# Nanobody substitutions against a Pentapetalae kinase domain

The target is a serine-threonine/tyrosine-protein kinase catalytic domain-containing protein from Pentapetalae.

Target sequence: MTDVYSYGIVLIETFTKKKPTSDIFDGEFTMRRWVFESFPNTITQIVDIDLVNRVEENVQAKESFFKSIMGLALECTEELPEERPNMKDVLIRLKKIRNEYFKSIS

Starting nanobody, numbered sequentially: QVQLVESGGGLVRTGGSLRLSCAASGSSNSFFFTKWYRQAPGLQREWIATINFDGGTTYASSVEGRFTGSRENEETVYLYLNNLEPEDTAVYYCEVLESRTLERYWGQGTQVTVSS

All structures and binding outcomes here are computed predictions, with no measurements behind them.

## CDR2 and the contacts around target F36

The first design is T50S, which is predicted to bind far more weakly than the starting template. In CDR2, T50 only grazes target E75, yet serine leaves no reliable pose. The missing methyl may support the nanobody's own structure, but the contacts don't explain the loss.

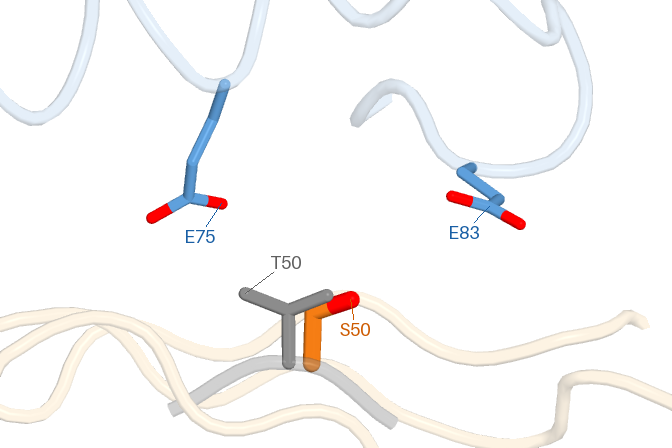
T50S near target E75 and E83, with the old side chain gray, the new one orange and target residues blue. Dashes in these pictures mark polar contacts in a single prediction; the description keeps to bonds found in a majority of the models.

Next, L97S in CDR3 is judged equivalent to the template in predicted binding. Leucine rests against target F36, while serine finds no lasting partner, and two contacts elsewhere fade. That hydrophobic contact seems dispensable here. The template keeps L97.

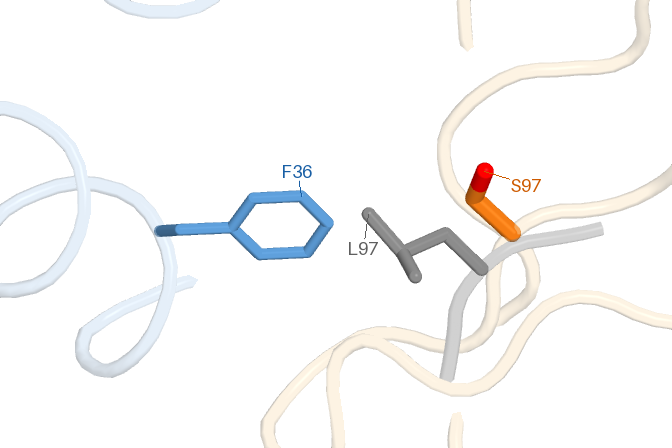
L97S beside target F36.

For N52T, the predicted call is a large loss. In CDR2, N52 nestles against target G71 and E75, hydrogen bonding to the G71 backbone and to E75. Threonine gives no dependable pose, probably because its short, branched side chain cannot stand in for the amide.

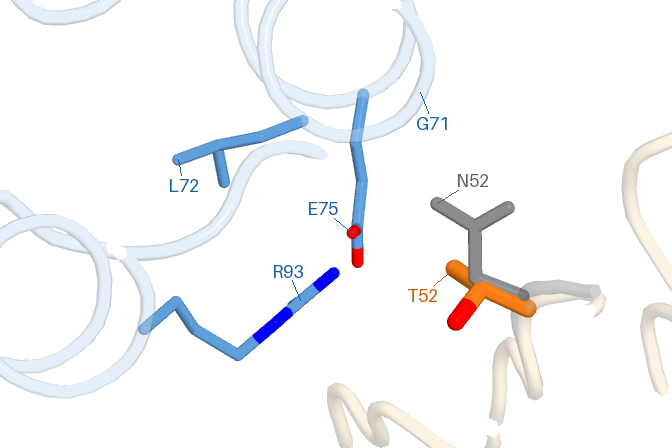
N52T with target G71, L72, E75 and R93.

Combining G56N with S99E gives much weaker predicted binding. G56 in CDR2 brushes target R93, and S99 in CDR3 hydrogen bonds to the backbone of target F39. The variant has no convincing pose. Asparagine may strain a turn, or glutamate may suit that backbone poorly, but the effects can't be separated.

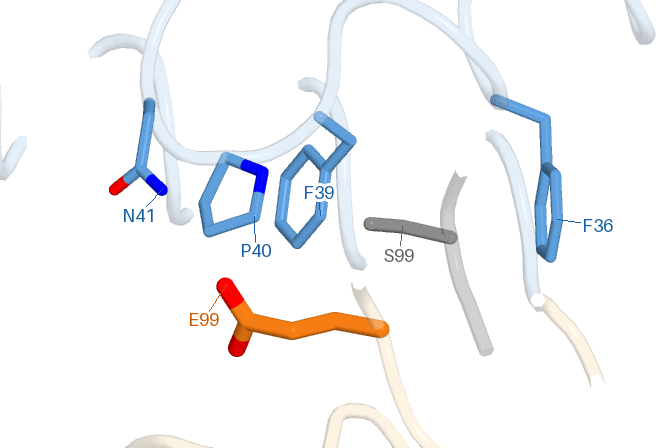
S99E with target F36, F39, P40 and N41.

The design with F33D and T57Y is judged far worse in modelled binding. F33 in CDR1 lies against target F36, L74 and E75, whereas T57 in CDR2 hardly reaches target R93. No reliable pose remains. A carboxylate in a greasy patch beside a glutamate is a plausible cause, though the bulky tyrosine could contribute.

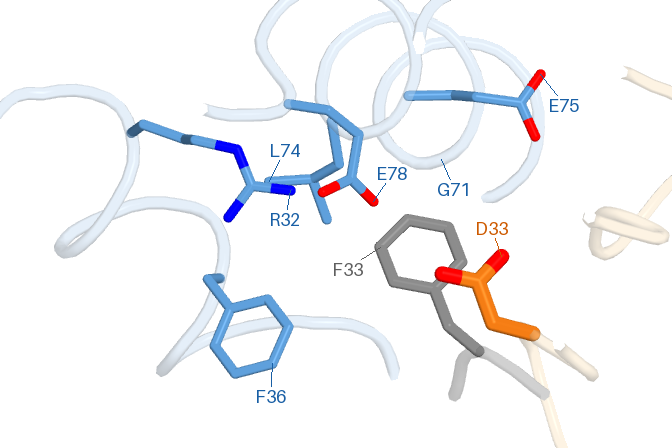
F33D with target R32, F36, G71, L74, E75 and E78.

## The acidic patch at target E75, E78 and E83

For T58H in CDR2, the predicted call is a gain. Threonine hydrogen bonds to target E75 and touches P85. Histidine keeps both contacts, adds packing against target E75 and R84, and hydrogen bonds to the E83 backbone. Its larger polar ring seems to span this surface better. Elsewhere, binder D54 gains a salt bridge to target R93 and the CDR1 contacts rearrange. H58 joins the template.

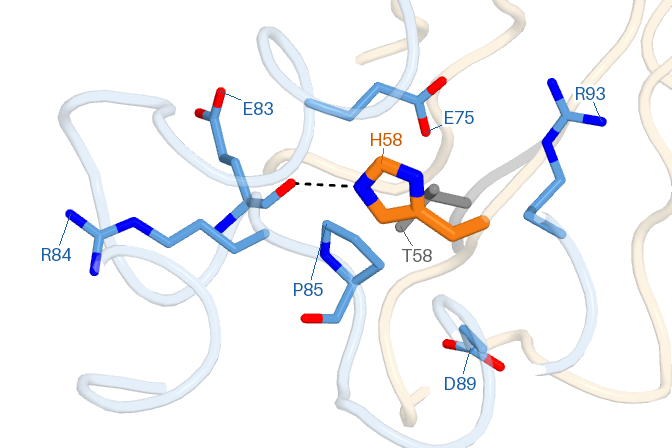
T58H with target E75, E83, R84, P85, D89 and R93.

With K35R, the nanobody is expected to bind far more weakly than the template. Lysine forms salt bridges with target E78 and E83, while arginine yields no trustworthy pose. The charge is unchanged, so the broader guanidinium group probably fits badly.

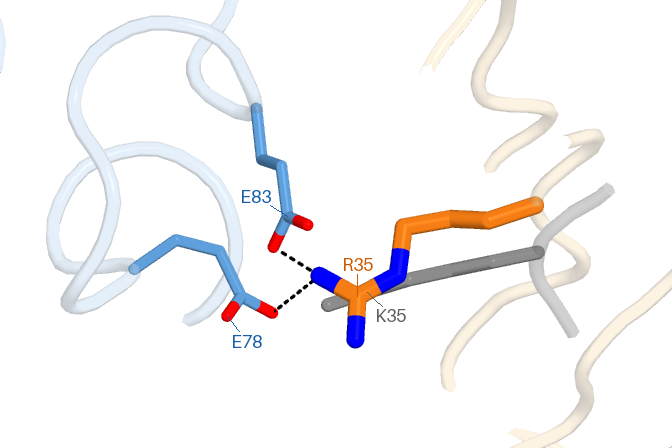
K35R with target E78 and E83.

## CDR1, CDR3 and the surface around target F39

F31V in CDR1 is judged better in predicted binding. Phenylalanine contacts target F39, P40 and K67, and valine keeps only the first two. A compact side chain may sit more comfortably against this loop, though the contacts alone don't explain the improvement. V31 is carried forward.

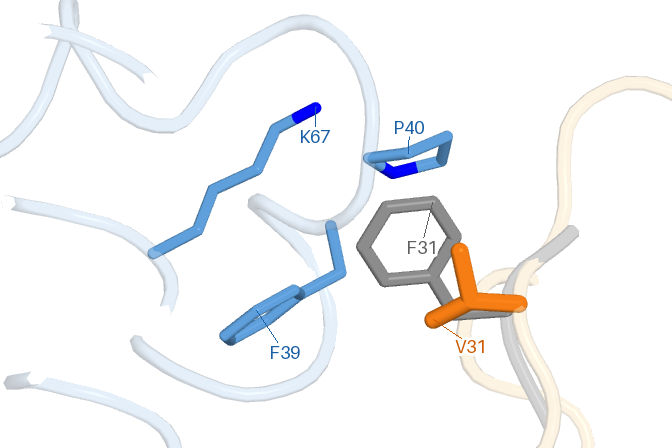
F31V with target F39, P40 and K67.

The predicted call for F33A with H58T is a large loss. Alanine gives up the ring's packing on target F36, F39 and L74, and binder F32 moves onto those residues instead. Threonine retains the hydrogen bond to target E75 but loses the one to the E83 backbone. Binder V31 and Y37 also lose contacts. Both substitutions plausibly cost something.

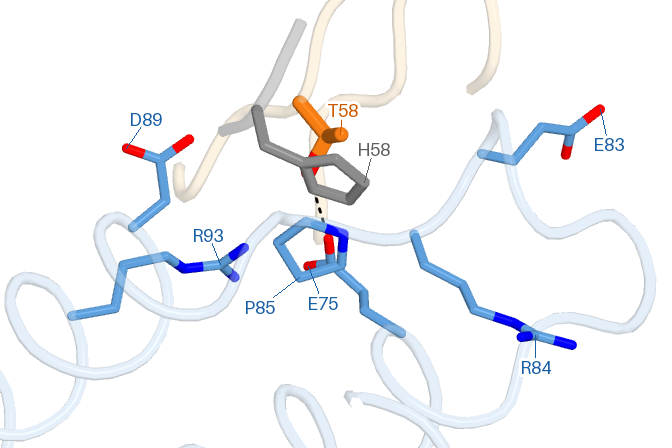
H58T with target E75, E83, R84, P85, D89 and R93.

F33Y alone is predicted to bind more weakly than the template. Tyrosine leaves the patch formed by target F36, F39 and L74, and merely skims E78. Binder F32 again moves in, while V31 loses its packing and N52 its bond to target G71. The patch apparently has no place for the added hydroxyl.

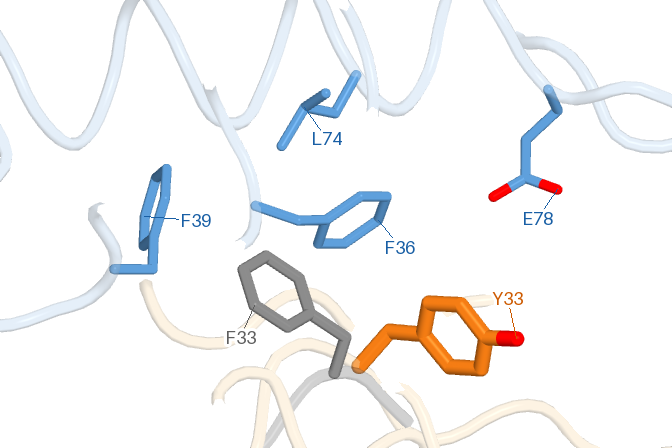
F33Y with target F36, F39, L74 and E78.

Together, K35Q and S99M are judged far worse in computed binding. Neutral glutamine loses the salt bridges to target E78 and E83, and the nanobody docks differently. Position 99 leaves target F39, with methionine lying against L94, K95 and R98 and making a backbone hydrogen bond to Y7. Losing the lysine may unmoor the original pose, but methionine could share responsibility.

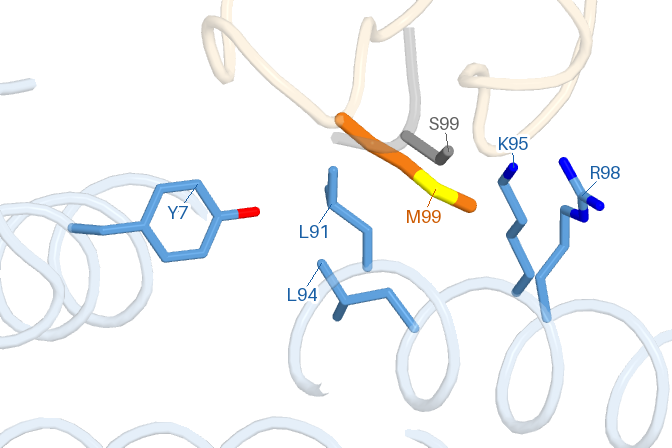
S99M with target Y7, L91, L94, K95 and R98, with the old binder laid onto the new pose.

For G56K with L102N, the predicted call is a large loss. Lysine presses against target R93, which glycine scarcely reaches, bringing like charges together. In CDR3, L102 covers target R33 and F36, while asparagine keeps only F36. Binder V31 and F33 shed contacts too. Repulsion, reduced hydrophobic cover or both could be responsible.

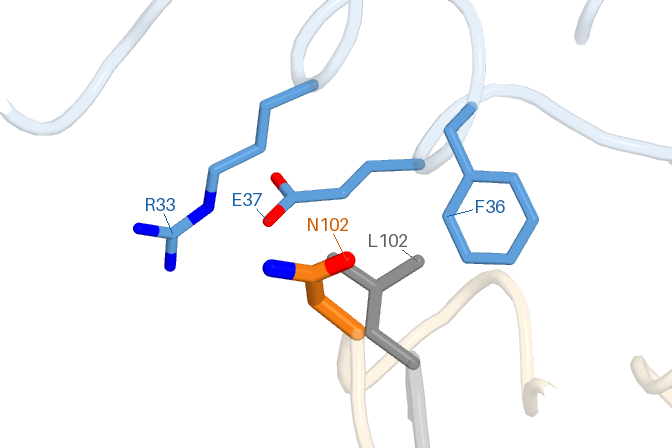
L102N with target R33, F36 and E37.

The N29F design is expected to bind more weakly than the template. In CDR1, asparagine lightly touches target F39, P40 and N41, but phenylalanine makes no stable contact. The loop seems to rearrange: binder F32 moves onto the target, while V31 loses its packing and F33 loses target F39.

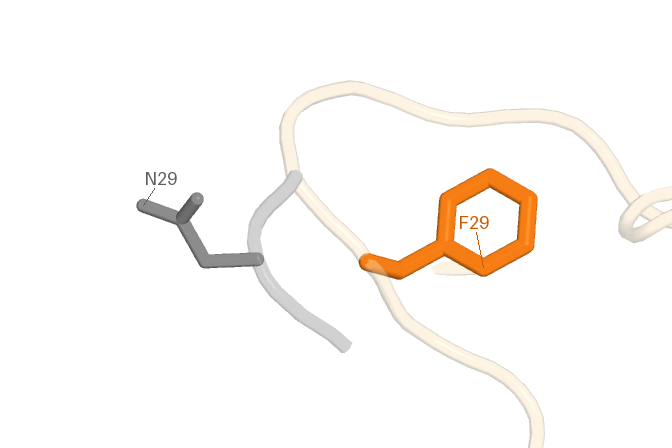
N29F with the old binder laid onto the new pose and no target residue close enough to draw.

The pairing of F32G and S99N is judged better in predicted binding. F32 has no lasting target contact in the template, and glycine just grazes target F39 and P40. Serine hydrogen bonds to the target F39 backbone, while asparagine bonds to both the E37 and F39 backbones and leans on F36. Binder F33 gains target E75, although V31 loses its packing.

The amide may reach further, and removing F32 may stop it competing with F33, but neither substitution is tested alone. Both enter the template.

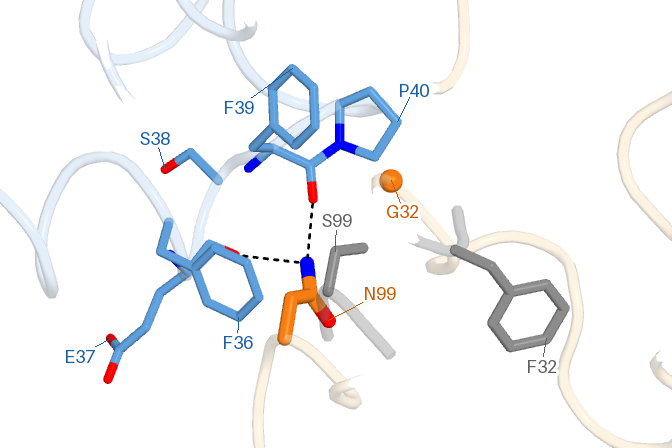
S99N and F32G with target F36, E37, S38, F39 and P40.

## Around target R93 and F36

The predicted call for T57V with L97M is a gain. Valine, like threonine, only brushes target R93, and methionine contacts target F36 as leucine does. Binder N52 even loses its bond to the target G71 backbone and its packing on E75. The contacts don't account for this result or single out either substitution. The template takes both.

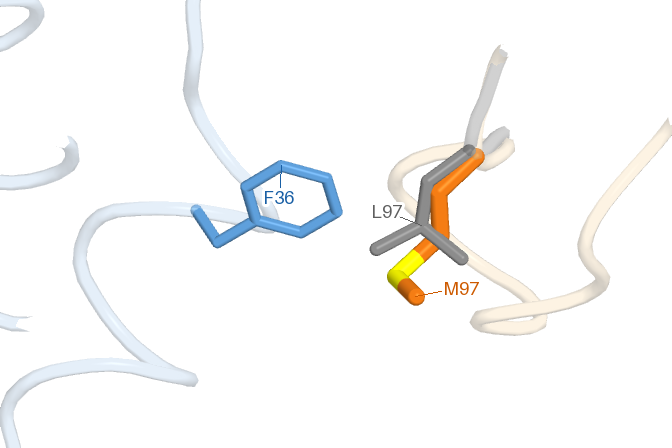
L97M beside target F36.

With D54N in CDR2, predicted binding is weaker than the template's. Both side chains hydrogen bond to target S68, but only aspartate forms the salt bridge with R93. Since their shapes are so similar, the lost charge is the likely cause. D54 stays.

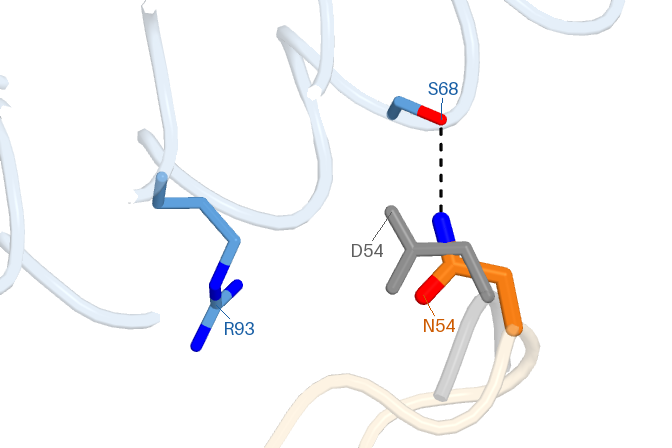
D54N with target S68 and R93.

## The whole interface

The best design carries F31V, F32G, T57V, T58H, L97M and S99N. It has a confidently modelled interface and is predicted to bind far better than the starting nanobody.

Final sequence: QVQLVESGGGLVRTGGSLRLSCAASGSSNSVGFTKWYRQAPGLQREWIATINFDGGVHYASSVEGRFTGSRENEETVYLYLNNLEPEDTAVYYCEVMENRTLERYWGQGTQVTVSS

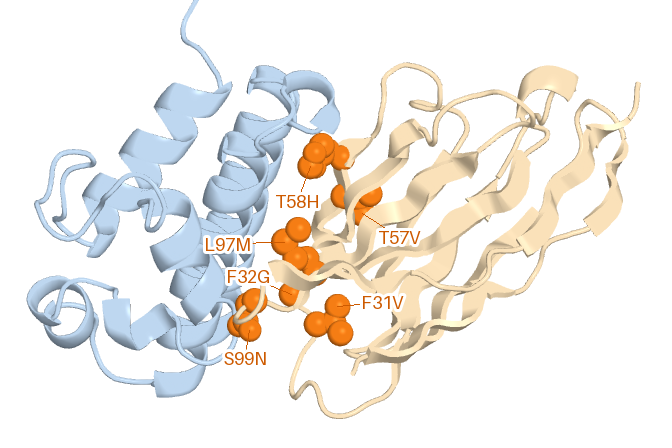
The final complex, with the target pale blue, the binder pale orange and side chains that differ from the start as orange spheres.

The predictions favor phenylalanine at binder position 33, covering the patch of target F36, F39, G71 and L74. At the acidic surface, they favor lysine at 35 for target E78 and E83, asparagine at 52 for E75, and histidine at 58 to reach from E75 to the E83 backbone. Target R93 is best met by the negative charge of binder D54. Binder Y37 and W47 also contact target E83, and F53 meets F39 and K67, but these positions are untested.

Around target F36 and its neighboring loop, the favored design has a compact valine at 31, a backbone-bonding asparagine at 99 and hydrophobic residues at 97 and 102. Evidence for G32, V57, M97, N99 and L102 comes only from paired substitutions, and position 97 tolerates serine.

The models argue against a large ring at 29 and against the conservative-looking swaps F33Y, K35R, T50S, N52T and D54N. Position 56 is safest left as glycine, although both replacements come with a second substitution.